Scientist: What is the target?

Colleague: It is KstR2, a bacterial transcriptional repressor of the helix-turn-helix type. The site lies on its C-terminal helices and the adjoining loops.

Scientist: The target sequence is MNQYQKTTEKKKQAIIQAALQLFKEKGFKETSIKSIAEVAEVSPVSIYNYFGGKDNLVALCVNDLFEEVTQQAEDILNSNLDFKTKLNQAFSLCQEKMSRQISDYFQDKMVKEPTFSTLLAKAITAKKRDIYRAYIELGKEEGAIAEDLSTELILNVMDALNSMGNQLDNSDNLETEVEQIHQIFLYGIFGKN

The starting minibinder is SKKELYAGLKALAKYITGKFSSILPPRERKVVSKLWDKFMDVLENGSINEVLRAFVNFLQRVQRIYELYIKADDDDDEEELEEFLEEEEEE

The predicted pose of the binder on its target:
């Protein structure tokens, strides 16, 4: 990476950290691009040029918050565990840690703001989808998942189940029910003739 | 296996339908039942990927009915739900 690229990456990271801090402290709606630029010590034009706007920063903030979860998912994927154990551990990791990291980092008031809530949900779903795609492709390579099942359709089912689970999340037992629902689907896609 | 996948999808769709039916009024439940019948037709007659696509469509449309019903706070929201139900009933 040349010196120009290193400087650009430092600016991008500073913008992400400033956005994350201000979204936590003031909320998404109350945070302006100008205020992010001031904290990150960059021009507001730089934020528009790099990211296009405040909405796109939410996904990058989510990626930053989930850096550890992403690394753990890669470590499980590359381990010598059997595929079924890998998939179960990845699913538990995504369901348990992602929800807790959001609730630990942001106050409920901030997360429940409708625009931010929608952007967070979209970003979280995209992150889970990327993690699960790697696992489904590995399952096909190892013969644990039938090759003629569409990877994108499997992911669409998982997204739809997760979205419905989120809507029913007011129950005391809902985390367990969502996990059981996903495990029933995942078990059904295991192919052994 | 294909057999285990279909049994699992049927069980999931039935479970989800039951969770929403406990909340939804009779008209909405009837529309969900119609959506269920369409899904079951594909489950019985479709290829694996057609079944997966139909399952996603079933979940999304049931979820849409729930969203419209739970979030209906005024006349505009109730009108949107009415339009959605009318479209589903005509199919």
């Amino acid at each position: 990476m040349n010196q120009y690229q290193k400087t650009t990456e430092k600016k991008k990271q500073a913008i992400i950290q400033a956005a994350l801090q201000l979204f936590k402290e003031k909320g998404f709606k109350e945070t302006s691009i100008k205020s992010i630029a001031e904290v990150a010590e960059v021009s507001p034009v730089s934020i528009y040029n790099y990211f296009g706007g405040k909405d796109n920063l939410v996904a990058l903030c989510v990626n930053d918050l989930f850096e550890e979860v992403t690394q753990q998912a890669e470590d499980i994927l590359n381990s010598n565990l059997d595929f079924k154990t890998k998939l179960n551990q990845a699913f538990s990791l995504c369901q348990e840690k992602m929800s807790r990291q959001i609730s630990d980092y942001f106050q409920d008031k901030m997360v429940k703001e409708p625009t931010f809530s929608t952007l967070l949900a979209k970003a979280i779903t995209a992150k889970k989808r990327d993690i699960y795609r790697a696992y489904i492709e590995l399952g096909k390579e190892e013969g644990a998942i039938a090759e003629d099942l569409s990877t994108e359709l499997i992911l669409n089912v998982m997204d739809a189940l997760n979205s419905m689970g989120n809507q029913l999340d007011n129950s005391d037992n809902l985390e367990t029910e969502v996990e059981q629902i996903h495990q029933i689907f995942l078990y059904g896609i295991f192919g052994k003739n | 296996s294909k057999k285990e996948l279909y049994a699992g999808l049927k069980a999931l769709a039935k479970y989800i339908t039951g969770k929403f039916s406990s909340i939804l009024p009779p008209r909405e439940r009837k529309v969900v039942s119609k959506l269920w019948d369409k899904f079951m037709d594909v489950l019985e007659n479709g290829s694996i990927n057609e079944v997966l696509r139909a399952f996603v469509n079933f979940l999304q449309r049931v979820q849409r009915i729930y969203e419209l019903y739970i979030k209906a706070d005024d006349d505009d929201d109730e009108e949107e739900l009415e339009e959605f139900l009318e479209e589903e009933e005509e199919e």

How are changes to it judged?

Colleague: Each step is compared with the running best. All structures and outcomes are computed by a model, and none is confirmed by experiment.

Scientist: What does p.Leu52Val do in the binder's third helix?

Colleague: It is predicted to impair binding severely. Leu52 rests against the target's Leu153 and Val157, and with valine the model cannot place the binder reliably. The shorter, branched side chain probably fits this hydrophobic patch poorly.

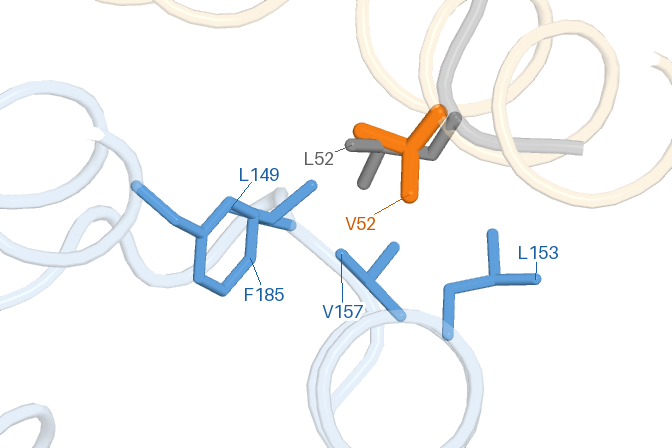
The change p.Leu52Val near target Leu149, Leu153, Val157 and Phe185, with the old side chain gray, the new one orange and target residues blue. Here and below, any dashes link polar atoms that lie close in one sampled model; the text counts only contacts that most of the models share.

Scientist: And p.Val62Ile, further along that helix?

Colleague: It comes out ahead in the prediction and becomes the running best. Both side chains only graze the target's Met164, while binder Lys19 gains contact with target Leu168. The local contacts do not explain the gain.

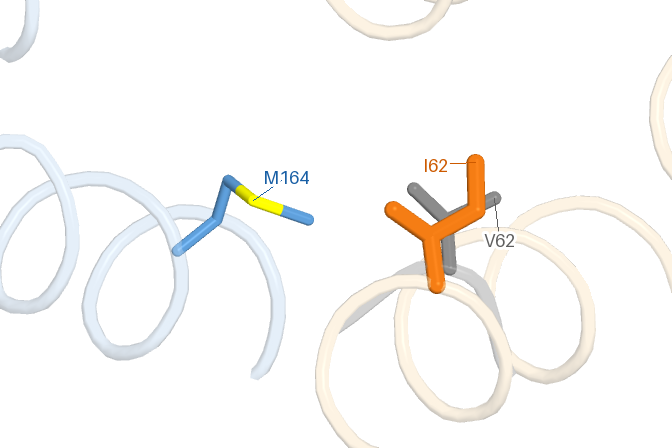
The change p.Val62Ile beside target Met164.

Scientist: What about p.Leu59Pro?

Colleague: It scores far below the running best. Leu59 lies against the target's Ala160, Leu161 and Met164, whereas the proline version has no dependable docking. Proline lacks a backbone amide hydrogen, so it probably distorts the third helix as well as removing leucine's packing.

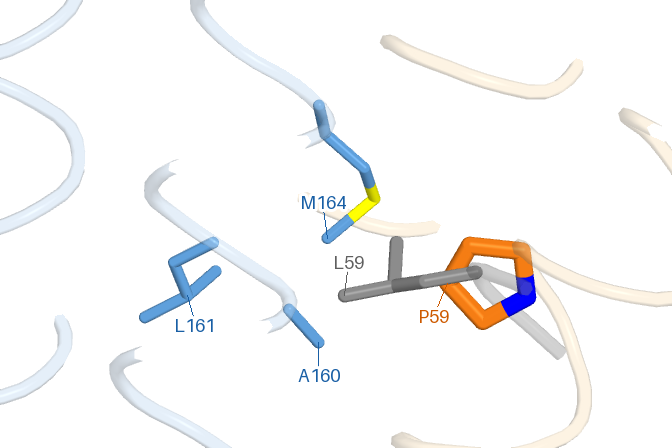
The change p.Leu59Pro with target Ala160, Leu161 and Met164.

Scientist: How does p.Tyr66Asn fare, late in the third helix?

Colleague: It is about level in silico, so Tyr66 stays. Tyrosine leans on the target's Gln167, and asparagine hydrogen-bonds to it instead. One interaction seems to compensate for the other.

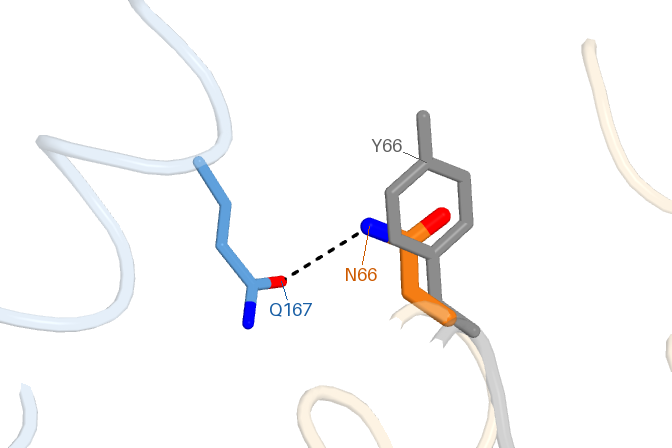
The change p.Tyr66Asn beside target Gln167.

Scientist: And p.Ile48Met, early in the same helix?

Colleague: It is predicted to improve binding and is carried forward. Either residue touches the target's Leu149, and binder Lys19 loses its contact with Leu168. Flexible methionine may settle more comfortably against the loop, though the contacts alone give no reason.

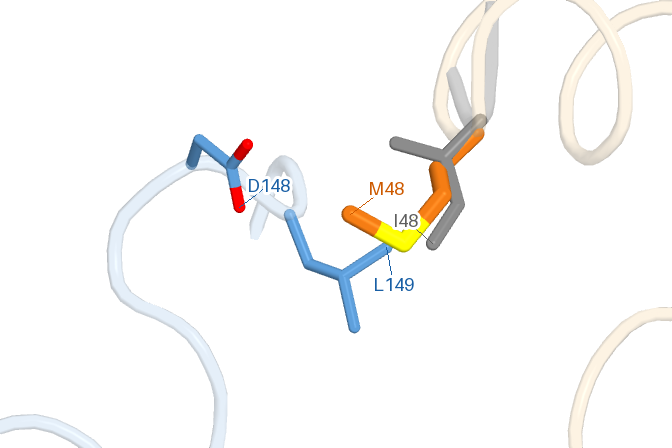
The change p.Ile48Met near target Asp148 and Leu149.

Scientist: What happens with p.Tyr15Lys/p.Asn49Leu, in the first and third helices?

Colleague: The pair underperforms badly in silico. Tyr15 hydrogen-bonds to the target's Glu177 and touches Ile181, while Asn49 hydrogen-bonds to the backbone of target Asp148 and Ser150. After the changes, the binder's placement is uncertain. Leucine's side chain cannot make those bonds and lysine lacks the ring, but neither can be blamed individually.

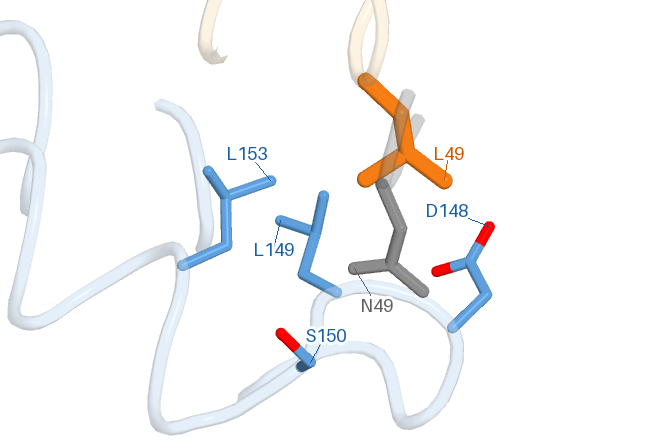
The change p.Asn49Leu with target Asp148, Leu149, Ser150 and Leu153.

Scientist: What of p.Leu5Tyr, early in the first helix?

Colleague: It comes out far behind in the prediction. Leucine sits against the target's Phe185 and Gly188; tyrosine keeps Gly188 but trades Phe185 for Ile189. Binder Ser1 loses its backbone hydrogen bond to target Phe190, and binder Phe55 leaves target Leu161, which binder Leu12 now touches. The bulky ring seems to shift the binder's seating.

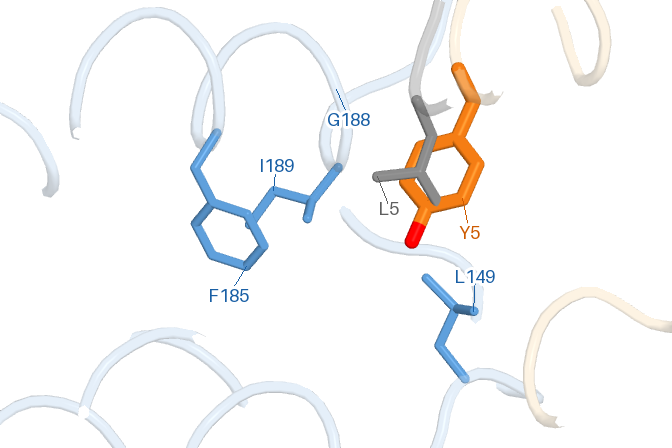
The change p.Leu5Tyr near target Leu149, Phe185, Gly188 and Ile189.

Scientist: And p.Asn49Asp?

Colleague: It scores below the running best. Aspartate still touches the target's Leu153, but loses the backbone hydrogen bonds to Asp148 and Ser150 and the packing against Leu149 and Ser150. Asparagine's amide can donate hydrogen bonds, which aspartate and leucine side chains cannot, and that probably matters here. A negative charge near Asp148 may also hurt.

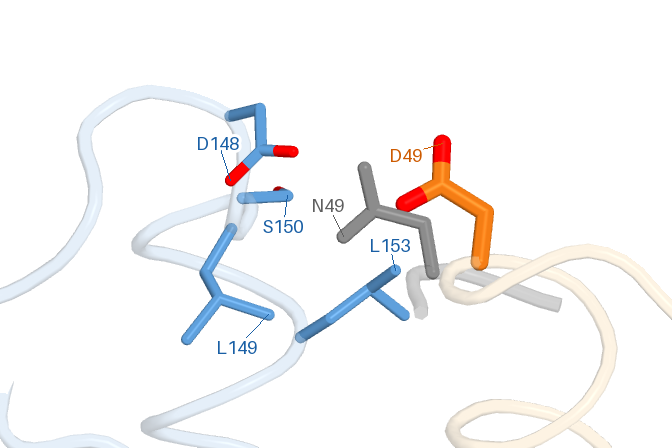
The change p.Asn49Asp with target Asp148, Leu149, Ser150 and Leu153.

Scientist: What does p.Gln63Gly do in the third helix?

Colleague: It is predicted to impair binding. Glutamine hydrogen-bonds to the target's Ser163 and nestles against it and Gln167. Glycine offers only a backbone hydrogen bond to Gln167. The missing side chain and glycine's poor helix propensity could both contribute.

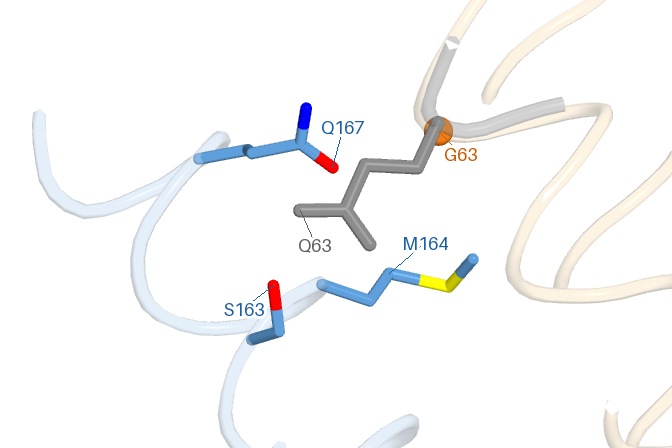
The change p.Gln63Gly with target Ser163, Met164 and Gln167.

Scientist: How about p.Lys19Ser in the first helix?

Colleague: It underperforms in silico. Lysine forms a salt bridge with the target's Glu177, whereas short, neutral serine merely brushes Leu168. Losing the charge pair is the likely cost.

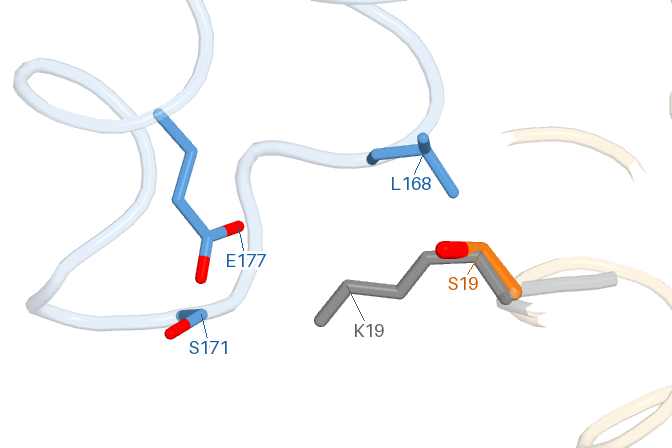
The change p.Lys19Ser near target Leu168, Ser171 and Glu177.

Scientist: And p.Phe55Gln, midway along the third helix?

Colleague: Predicted binding is greatly impaired. Phenylalanine covers the target's Val157 and Leu161, and glutamine keeps only Val157. Binder Leu12 exchanges target Ile184 for Leu161, binder Leu52 leaves Val157, and the Ser1 bond to Phe190 disappears. A polar amide apparently unsettles this hydrophobic core.

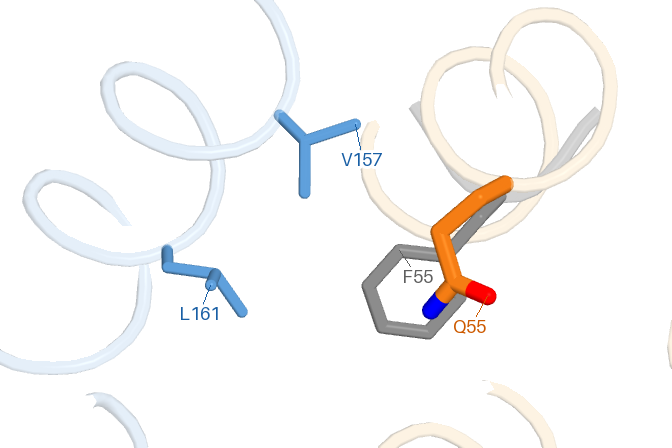
The change p.Phe55Gln with target Val157 and Leu161.

Scientist: What does the model make of p.Leu59Phe?

Colleague: It falls far behind in the prediction. The ring keeps the target's Ala160 and Met164 but misses Leu161. The first helix's contacts rearrange too: Phe20 loses Met164, Leu12 swaps Ile184 for Leu161, and Tyr15 gains packing against Met164 and Glu177. Taken with proline, this suggests that the position needs leucine's shape, beyond being nonpolar.

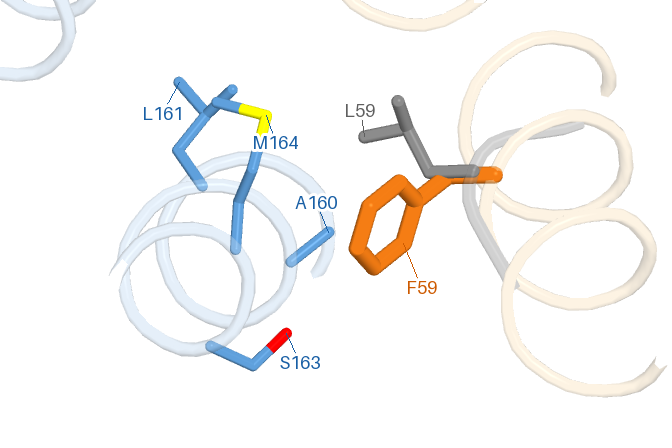
The change p.Leu59Phe with target Ala160, Leu161, Ser163 and Met164.

Scientist: And p.Ile16Phe in the first helix?

Colleague: It outperforms the running best in silico and replaces it. Isoleucine touches only the target's Met164, while phenylalanine also reaches Leu161, Leu168 and Ile181. The ring probably fills spare hydrophobic space. Binder Tyr15 loses Ile181, and Lys19 gives up its salt bridge while touching Leu168, so that charge pair seems dispensable in this setting.

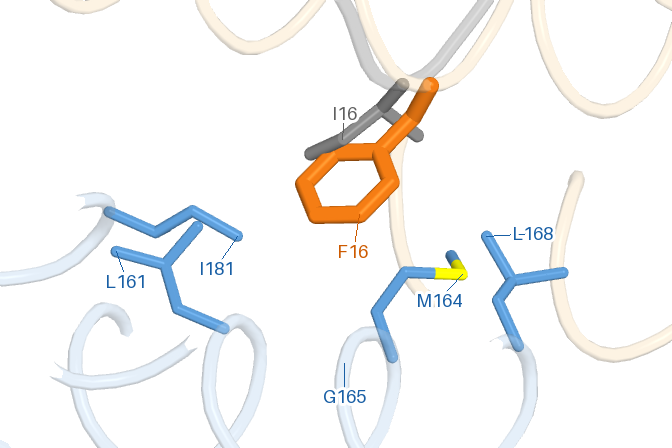
The change p.Ile16Phe with target Leu161, Met164, Gly165, Leu168 and Ile181.

Scientist: What about p.Glu4Arg/p.Leu12Ile, both in that helix?

Colleague: Together they score above the running best, and both are kept. Glu4 scarcely reaches the target's Tyr187 and Gly188, whereas arginine lies against Tyr187 and hydrogen-bonds to the backbone of Tyr187 and Phe190. Its long, donor-rich side chain plausibly suits exposed carbonyls. Ile12 retains target Ile181 and Ile184 and trades Leu161 for Phe185, while binder Tyr15 now packs against Glu177 and Ile181. Neither change can be credited alone.

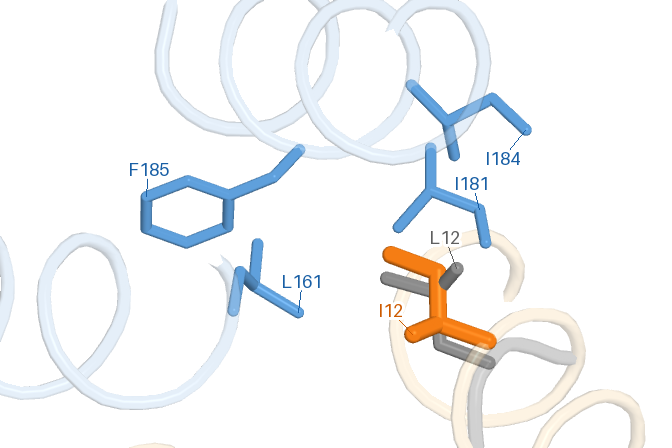
The change p.Leu12Ile with target Leu161, Ile181, Ile184 and Phe185.

Scientist: And p.Phe20Met, also in the first helix?

Colleague: It is roughly tied in the prediction, so Phe20 remains. Methionine keeps the target's Leu168 but loses Met164. Binder Arg4 and Gln63 gain packing against target Gly188 and Gln167 respectively, which may offset that loss.

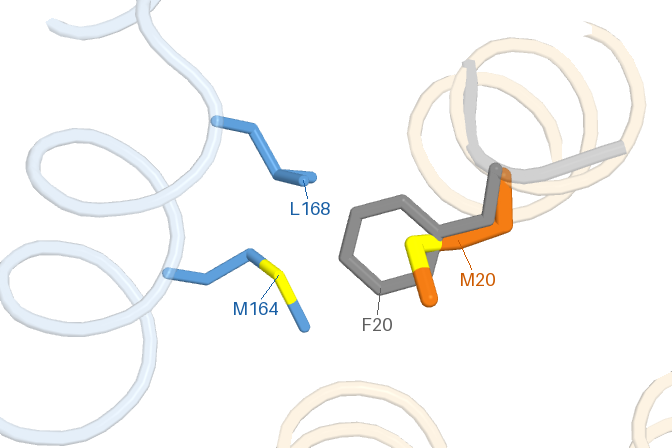
The change p.Phe20Met with target Met164 and Leu168.

Scientist: Which design is best overall?

Colleague: The one carrying p.Glu4Arg/p.Leu12Ile/p.Ile16Phe/p.Ile48Met/p.Val62Ile. It scores far above the starting design, with a confidently modelled interface.

Its sequence is SKKRLYAGLKAIAKYFTGKFSSILPPRERKVVSKLWDKFMDVLENGSMNEVLRAFVNFLQRIQRIYELYIKADDDDDEEELEEFLEEEEEE

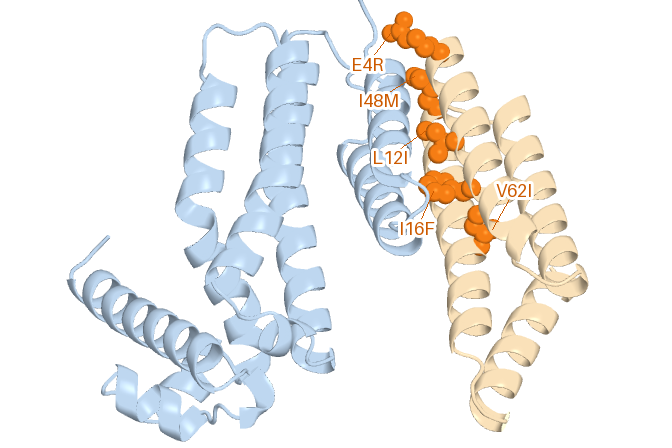
The whole final complex, with the target pale blue, the binder pale orange and side chains that differ from the start as orange spheres.

Scientist: So what does this target want from a binder?

Colleague: The predictions favor closely fitted hydrophobic side chains from the first and third helices. Binder Leu5 and Ile12 meet the target stretch from Ile181 to Gly188, Leu52, Phe55 and Leu59 follow Leu153 to Met164, and aromatic Phe16 spans Met164, Leu168 and Ile181. Methionine at binder position 48 and isoleucine at 62 are preferred for less clear reasons, while positions 20 and 66 tolerate the alternatives tried.

Around that core, they favor polar side chains that reach a partner: Asn49 and Arg4 to the target's backbone, Gln63 to Ser163, and Tyr15 to Glu177, although Arg4, Ile12 and Tyr15 are tested only in paired changes. They disfavor aromatic bulk at binder positions 5 and 59, proline at 59, valine at 52, glutamine at 55, aspartate at 49, and trimming Lys19 to serine or Gln63 to glycine.